The target was a T6SS amidase immunity protein of the Tai4 family from Pluralibacter gergoviae: MGAKIIHRYYIFMLMIVSLSAAAKVLPETSSFTQQQIFTHWVENRCIGKITADKALVSDANASAAAWLEVSSLPVEVFEKADAAIDKGLKEPLTGSTHYSYNVLKCTLIAQSRDIQHLYSQ

The starting binder was a nanobody of 116 residues: QVQLQESGGGLVQAGGSLRLSCAASGNIFGIKWMGWYRQAPGKEREFVAGIRGGRISYADSVKGRFTISRDNAKNTVYLQMNSLKPEDTAVYYCAALDFAGHLFYWGQGTQVTVSS

Predicted complex (target, then binder):
């Protein structure tokens, strides 16, 4: 009687613990490939350069720092990439438009040959 | 802000050695990387060596001759330069990166002159 009750309680307690552990979280930055980590750093760093909103600048730079923390690339590569972002931001987008498209431009810069070549070196 | 002070430069004959030091002071909490760059007259500044925790990087031109190290208690980075060549003649700059703000800090530089 007592032993069977203890086993049922133990099994029930294990199921309760398993259900309470089911929480949804975003992927960890460390779970990405090193090339993705570098690309996301470029994107976030670029966003921090194109806005006058101080809160967004701070958040974009903090987000880039989080990617840098899990990067295995030498830091001098990021120094070169930062300069390449500045150069890319000076290039006009082709076509006539009423929008600046600086957010799109950051995505294009991050995927560019010049930026991805810095990763491969 | 962060201040970087280099020392240890000077004149040395080819094949000789020098040891550079760079002390970081001020608001150094976010400084997770330190390194050395150099600039010869009429040339662009170029990377020499960098250190982040236990991870070290060298420019190809100095591998095997230069050694970077860091004393975390003193917030000081060192560059031991052996087998010096006239091509190593440059102003050597200490650099540090504040990860949180993505700010590169630069020292004033120290002259290294290698005579043949």
């Amino acid at each position: 009687m007592g032993a069977k009750i203890i086993h049922r309680y133990y099994i029930f307690m294990l199921m309760i613990v398993s259900l309470s552990a089911a929480a949804k979280v975003l992927p960890e930055t460390s779970s990405f490939t090193q090339q993705q980590i570098f690309t996301h750093w470029v994107e976030n760093r670029c966003i921090g350069k194109i806005t006058a909103d101080k809160a967004l600048v701070s958040d974009a730079n903090a987000s880039a720092a989080a990617w840098l923390e899990v990067s295995s690339l030498p830091v001098e590569v990021f120094e070169k990439a930062d300069a390449a972002i500045d150069k890319g931001l000076k290039e006009p987008l082709t076509g006539s438009t009423h929008y600046s498209y600086n957010v799109l431009k950051c995505t294009l810069i991050a995927q560019s040959r010049d930026i991805q070549h810095l990763y491969s070196q | 802000q962060v201040q970087l002070q280099e020392s240890g430069g000077g004149l040395v004959q080819a094949g000789g050695s020098l040891r550079l030091s760079c002390a970081a002071s001020g608001n150094i909490f976010g400084i997770k990387w330190m390194g050395w760059y150099r600039q010869a007259p009429g040339k662009e500044r170029e990377f020499v060596a960098g250190i982040r925790g236990g991870r070290i990087s060298y420019a190809d031109s100095v591998k095997g001759r230069f050694t970077i190290s860091r004393d975390n208690a003193k917030n000081t980075v060192y560059l031991q330069m052996n087998s010096l060549k006239p091509e190593d003649t440059a102003v050597y700059y200490c650099a540090a990166l504040d990860f949180a703000g993505h700010l590169f800090y630069w020292g004033q530089g120290t002259q290294v002159t290698v005579s043949s």

The site comprised the target's helical residues Trp41, Arg45, Asn61, Ala62, Ala65, Leu68, Glu69, Val75, Phe78, Glu79 and Asp82, and a loop running from Ser71 to Pro74. Numbering is sequential along each chain and follows no antibody scheme. All structures and binding effects here were computed, and none was measured. Each step mutated the incumbent, the best binder up to that point.

When p.Trp33Phe, p.Leu97Trp and p.His102Thr went into the starting binder, predicted affinity fell sharply. In CDR3, His102 had rested against target Trp41, Arg45, Asn61, Ala64 and Ala65, hydrogen bonding to the backbone of Asn61 and Ala65. Trp33 in CDR1 had leaned on target Val75, which binder Leu97 only grazed. The variant had no reliable pose, so the damage could not be apportioned, and the starting design stayed.

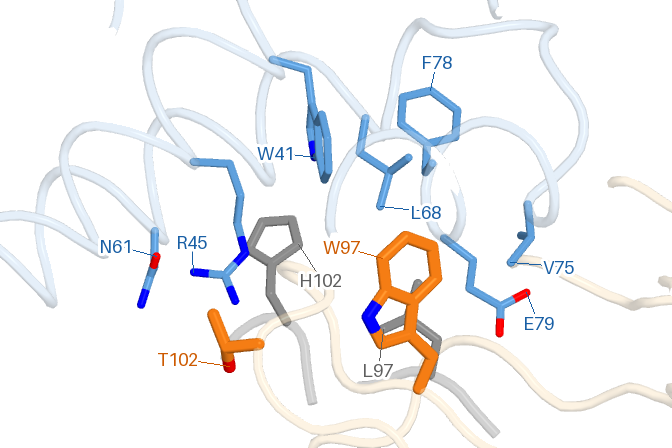
The mutations p.His102Thr and p.Leu97Trp, with old side chains in gray, new ones in orange, and target residues including Trp41, Arg45 and Val75 in blue. In every panel, a dashed line is a polar contact in that particular model; the discussion ignores those that don't recur across predictions.

Where p.Gly101Pro was made alone, modelled affinity climbed. The CDR3 glycine had scarcely reached target Asn61, whereas proline settled against it, although binder His102 gave up its packing against target Asn61 and Ala64. Proline adds nonpolar surface and restricts the backbone, and either might have helped. This variant became the incumbent.

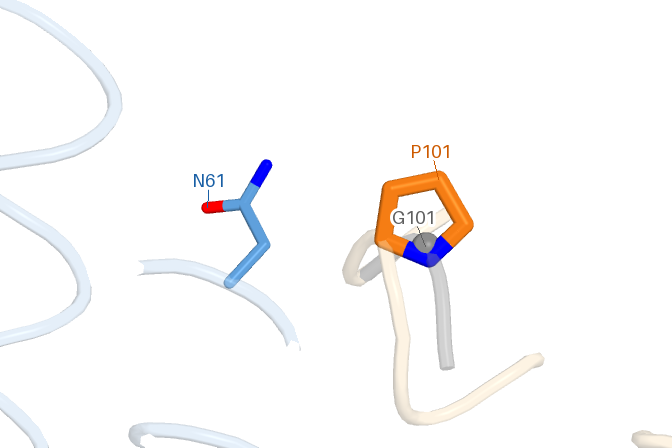
The mutation p.Gly101Pro beside target Asn61.

With p.Lys32Tyr and p.Arg52Gly applied, predicted binding went far down. Lys32 in CDR1 and Arg52 in CDR2 had both formed salt bridges with target Glu69, and the arginine had also hydrogen bonded to the target backbone at Leu68, Glu69 and Ser71. Removing both charges probably dismantled a polar anchor. No convincing complex emerged, and the pair was dropped.

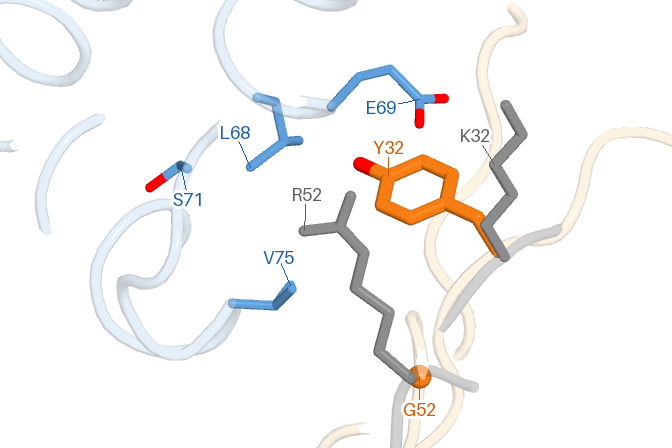
The mutations p.Arg52Gly and p.Lys32Tyr, laid onto the earlier pose, with target Leu68, Glu69 and Ser71.

When p.Ala100Val and p.His102Phe were put in, computed affinity rose. Valine lay against target Asn61, Ala62 and Ala65, which alanine had only brushed. Phenylalanine kept the incumbent histidine's contacts with target Trp41, Arg45, Phe78 and Asp82 and added Leu68 and Glu79. Binder Leu97 also closed onto target Val75, and the backbone of binder Pro101 bonded to target Arg45. Fuller nonpolar coverage of the helices was the likely benefit, and both mutations were carried forward.

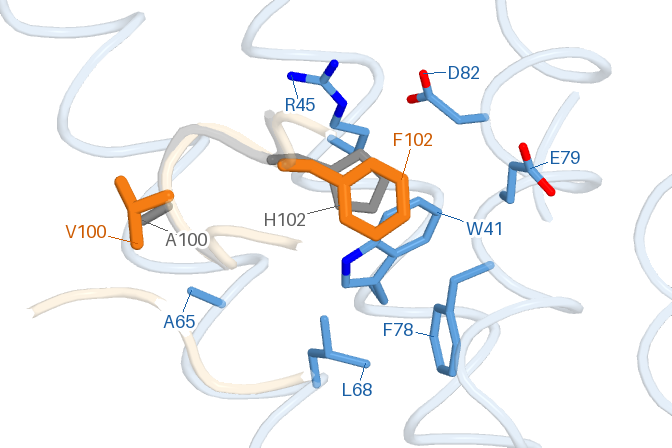
The mutations p.His102Phe and p.Ala100Val with target Trp41, Arg45, Ala65, Leu68 and Phe78.

Where p.Arg52Ile, p.Arg55Gly and p.Ser57Arg were made in CDR2, predicted affinity dropped steeply. The two arginines had between them bonded to the target backbone at Leu68, Glu69 and Ser71, while the serine had touched target Pro74 and bonded to Glu76. None of the replacements held a stable contact and the binder shifted, suggesting that CDR2 helped set its orientation. The incumbent stood.

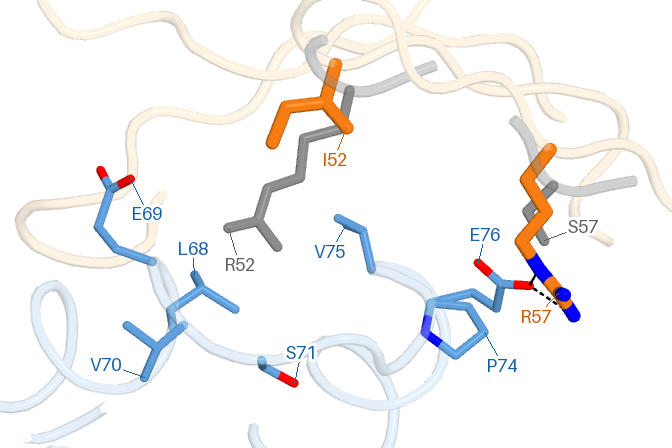
The mutations p.Ser57Arg and p.Arg52Ile with target Leu68, Glu69, Ser71, Pro74 and Glu76.

Once p.Phe102Lys was applied by itself, modelled binding went down heavily. The ring had sat among target Trp41, Leu68 and Phe78, bordered by Arg45, Glu79 and Asp82. With lysine the binder could not be placed with confidence. Despite the nearby acids, a flexible, charged chain seemed a poor substitute for an aromatic face, and the binder kept Phe102.

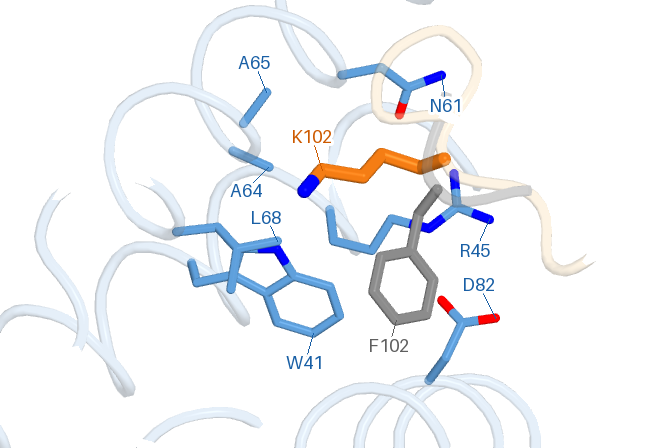
The mutation p.Phe102Lys with target Trp41, Arg45, Leu68 and Asp82.

When p.Arg52Lys, p.Ser57Tyr and p.Pro101Leu went in, predicted affinity rose. Lysine kept the bonds to the target backbone at Leu68 and Ser71, though not at Glu69. Tyrosine gave up serine's bond to target Glu76, which binder Tyr37 took over, and lay along target Ser72, Leu73 and Pro74, bonding to the Ser72 backbone. Leucine lost proline's contacts and merely skimmed target Arg45. The broader hold on the target loop plausibly outweighed the losses, but no mutation was isolated. All three entered the incumbent.

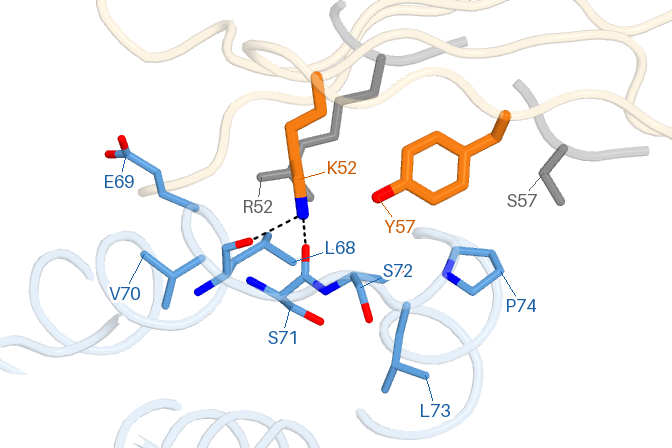
The mutations p.Arg52Lys and p.Ser57Tyr with target Leu68 and the loop from Ser71 to Pro74.

Where p.Leu97Ser, p.Phe99Gly and p.Phe102Ile were made, computed affinity plunged. Binder Leu97 had covered target Val75, and binder Phe99 had lain across target Ala65, Leu68 and Glu69. Losing these along with the ring at 102 stripped much of the hydrophobic face from CDR3, which may be why no dependable pose was found. The variant was discarded.

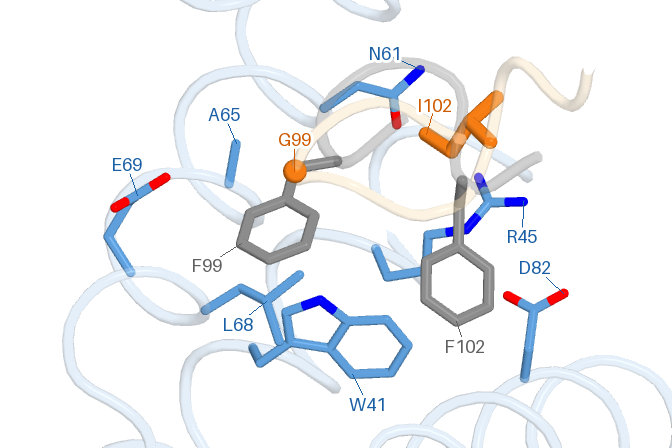
The mutations p.Phe102Ile and p.Phe99Gly with target Trp41, Ala65, Leu68 and Glu69.

With p.Arg55Lys and p.Phe102Leu applied, predicted binding went down. Leucine still met target Trp41, Arg45 and Asp82 but lost Leu68, Phe78 and Glu79, as though it filled only part of the ring's space. Lysine just brushed target Ser72, where arginine had rested. Either loss could have contributed, and neither mutation was kept.

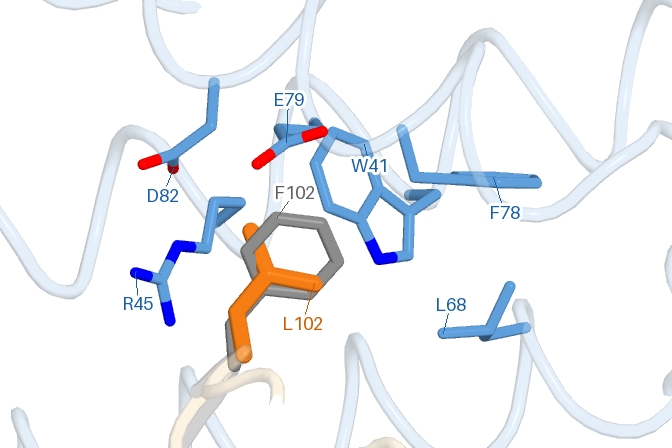
The mutation p.Phe102Leu with target Trp41, Leu68, Phe78 and Glu79.

When p.Lys52Arg, p.Phe99Gly and p.Leu101Pro were introduced, modelled affinity fell a long way. The returning arginine bonded to the target backbone at Leu68, Ser71 and Leu73, and proline recovered its contacts with target Arg45 and Asn61. Glycine, however, could not cover target Ala65, Leu68 and Glu69 as phenylalanine had. Since the other two residues had served in earlier incumbents, the missing ring was the likeliest cause. Nothing was carried forward.

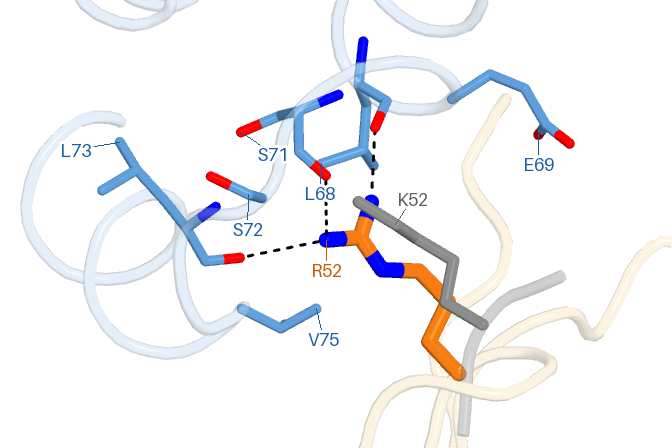
The mutation p.Lys52Arg with target Leu68, Ser71 and Leu73.

Where p.Phe102Ile and p.Phe104Tyr were made, predicted affinity slipped badly. Of the target residues around the ring at 102, isoleucine retained only Arg45, perhaps because its short, branched chain lacked the reach. Tyrosine at 104 stayed on target Glu79 but lost phenylalanine's contact with Val75. The incumbent was unchanged.

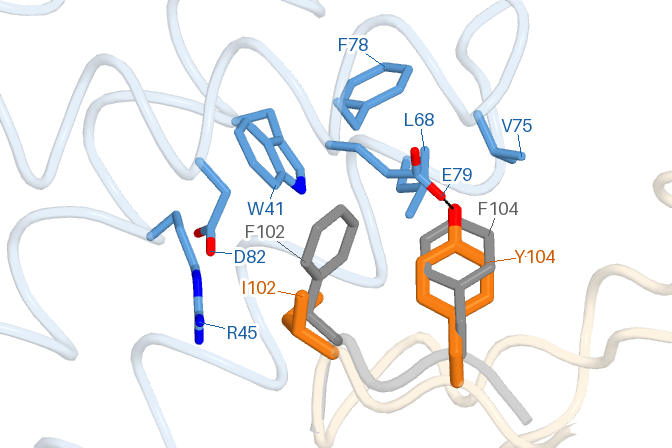
The mutations p.Phe102Ile and p.Phe104Tyr with target Trp41, Arg45, Val75 and Glu79.

After p.Phe99Tyr and p.Val100Gly were applied, computed binding went far down. Tyrosine met the same target residues as phenylalanine, whereas glycine surrendered valine's packing against target Asn61 and Ala62. That loss and a looser CDR3 offered one explanation, although a cost from the added hydroxyl could not be excluded. The pair was set aside.

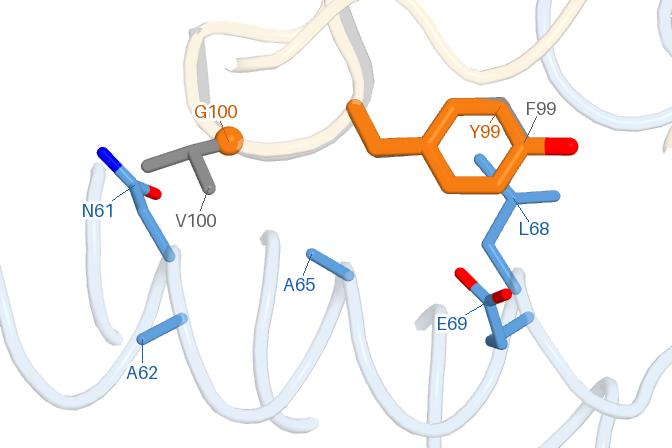
The mutations p.Phe99Tyr and p.Val100Gly with target Asn61, Ala62, Ala65, Leu68 and Glu69.

When p.Phe102Met went in alone, predicted affinity fell sharply. Methionine held target Trp41 and Arg45 but turned toward Asn61 and Ala65, leaving Leu68, Phe78, Glu79 and Asp82. Binder Leu97 also came off target Val75, and binder Lys52 lost its bond to target Ser71. Hydrophobicity alone thus appeared insufficient at 102, where the flat, rigid phenylalanine was retained.

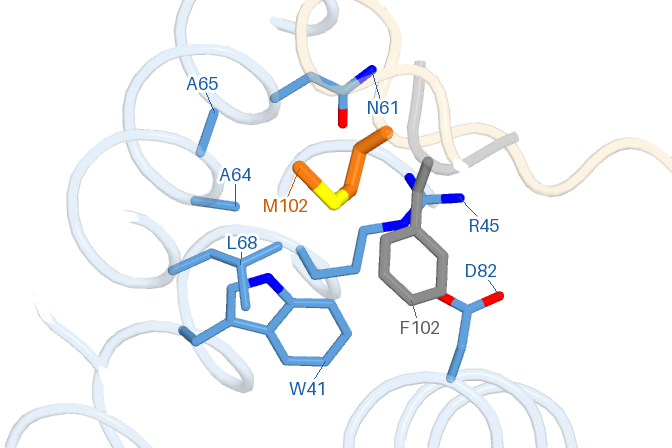
The mutation p.Phe102Met with target Trp41, Arg45, Asn61 and Ala65.

Where p.Phe99Asn and p.Phe104Trp were made, modelled affinity dropped substantially. Asparagine kept target Leu68 but lost Ala65 and Glu69, while tryptophan preserved the contacts with target Val75 and Glu79. Binder Leu97 and Phe102 parted from target Val75 and Leu68, respectively, hinting that the CDR3 side chains fitted as a unit. Both mutations were rejected.

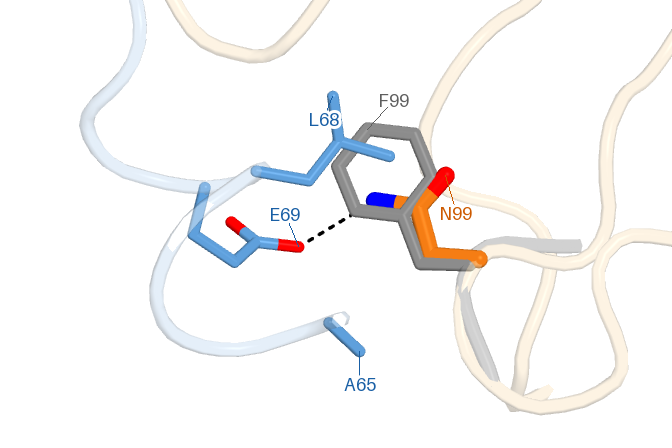
The mutation p.Phe99Asn with target Ala65, Leu68 and Glu69.

With p.Arg55Ile, p.Tyr57Glu and p.Val100Ala applied, predicted binding went down. Glutamate kept only Pro74 of the target loop that tyrosine had covered, and the backbone hydrogen bond disappeared. Isoleucine lost the contact with target Ser72, and alanine fell short of packing against target Asn61 and Ala62. The cost was possibly shared among all three, and the incumbent remained.

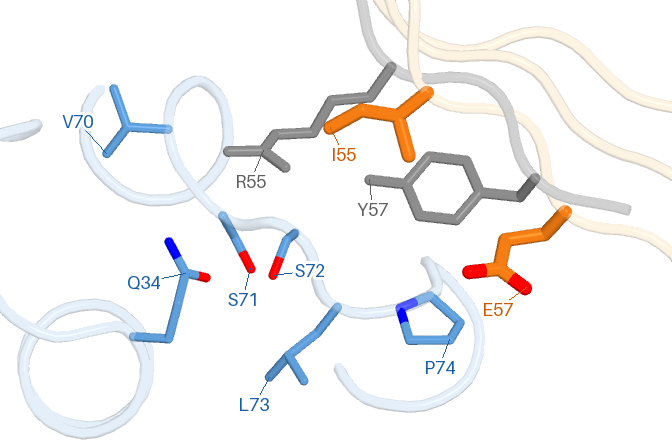
The mutations p.Tyr57Glu and p.Arg55Ile with target Ser71, Ser72, Leu73 and Pro74.

When p.Leu97Thr, p.Phe99His and p.Phe104Tyr were put in, computed affinity fell steeply. Each added polarity to a side chain that had met nonpolar target surface, at Ala65, Leu68 or Val75, which probably made burial less favorable. There was no trustworthy pose against which to check this, and the variant was dropped.

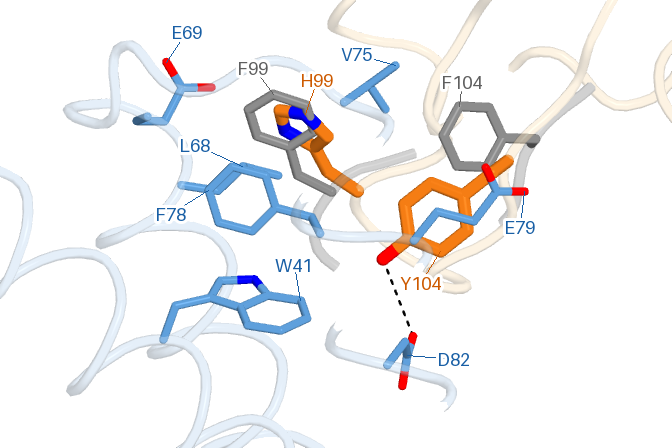
The mutations p.Phe99His and p.Phe104Tyr with target Leu68, Glu69, Val75 and Glu79.

Where p.Val100Leu, p.Phe102Arg and p.Phe104Tyr were made, predicted affinity sank far below the incumbent's. As with lysine earlier, a positive charge replaced the ring beside target Trp41, Arg45 and Phe78, and no well-defined complex resulted. That resemblance pointed to the arginine, though the other two mutations could not be cleared. None was kept.

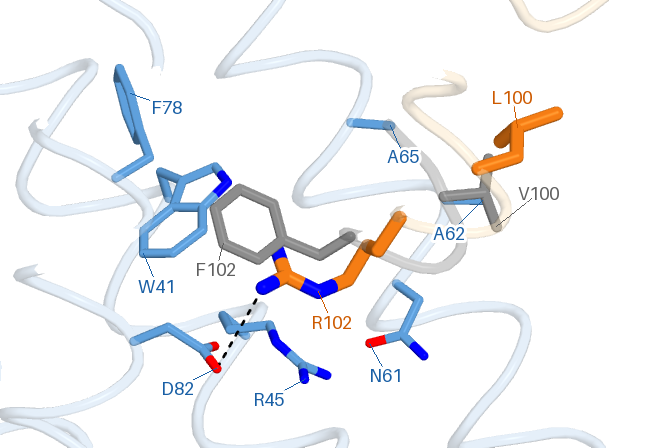
The mutations p.Phe102Arg and p.Val100Leu with target Trp41, Arg45, Asn61, Ala62 and Phe78.

Once p.Gly30Asn, p.Ile56Thr and p.Leu103Arg were applied, modelled binding went up. These positions, one in each CDR, had no persistent contact with the target before or after, and binder Phe102 actually lost its contact with target Arg45. The contacts did not explain the gain. This variant became the incumbent.

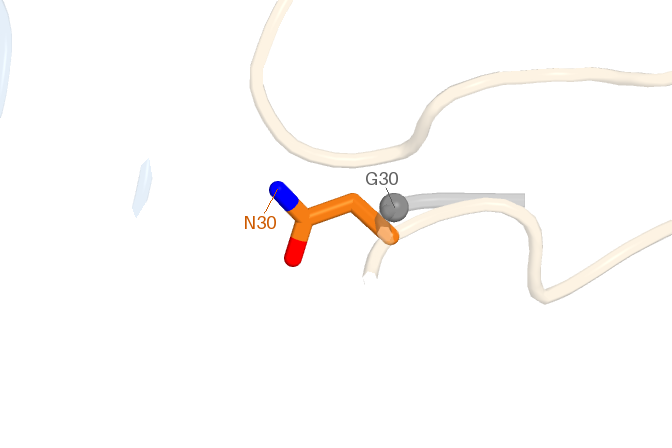
The mutation p.Gly30Asn, with no target residue near enough to be drawn.

When p.Leu97Phe, p.Leu101Pro and p.Phe104Glu went in, predicted affinity fell heavily. Binder Leu97 and Phe104 had shared target Val75, and Phe104 had also lain against target Glu79. Glutamate may have repelled that acid, and a ring at 97 may have crowded its neighbors, but the pose was too uncertain to tell. The incumbent stood.

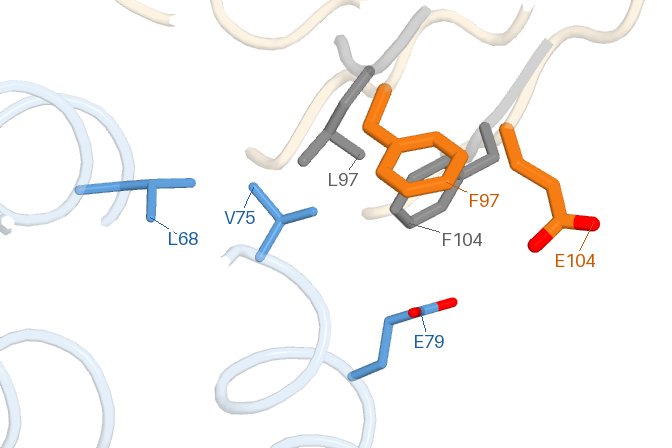
The mutations p.Phe104Glu and p.Leu97Phe, laid onto the earlier pose, with target Leu68, Val75 and Glu79.

The best design overall differed from the start by p.Gly30Asn, p.Arg52Lys, p.Ile56Thr, p.Ser57Tyr, p.Ala100Val, p.Gly101Leu, p.His102Phe and p.Leu103Arg. It was predicted to bind far better, through a confidently modelled interface.

Its sequence was: QVQLQESGGGLVQAGGSLRLSCAASGNIFNIKWMGWYRQAPGKEREFVAGIKGGRTYYADSVKGRFTISRDNAKNTVYLQMNSLKPEDTAVYYCAALDFVLFRFYWGQGTQVTVSS

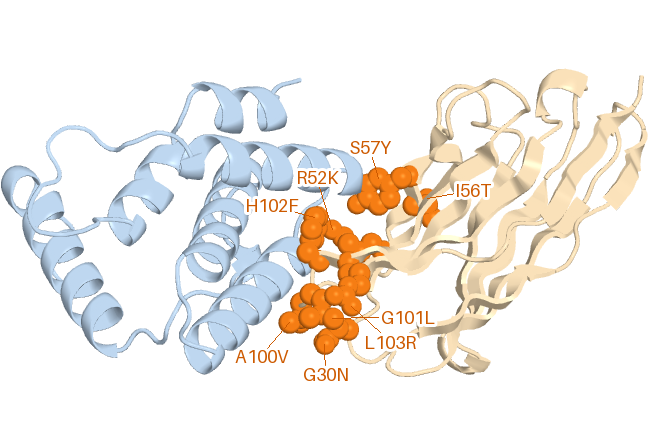
The final complex, with the target in pale blue, the binder in pale orange and side chains that differ from the start as orange spheres.

What the predictions favored against this target was a hydrophobic CDR3 spread over the helices. The firmest case was binder Phe102 against target Trp41, Leu68 and Phe78, since lysine and methionine were each very costly alone. Combined mutations supported binder Phe99 over target Ala65, Leu68 and Glu69, binder Val100 on target Asn61 and Ala62, and binder Leu97 and Phe104 alongside Trp33 around target Val75.

Beside that patch, the predictions favored binder Lys32 paired with target Glu69, a long cationic hydrogen bond donor at binder position 52 for the target backbone, and binder Arg55 and Tyr57 along the target loop. They disfavored designs that put a charged or aliphatic side chain at 102, shrank 99 or 100, added polarity at 97, 99 or 104, or removed the positive charge at 52.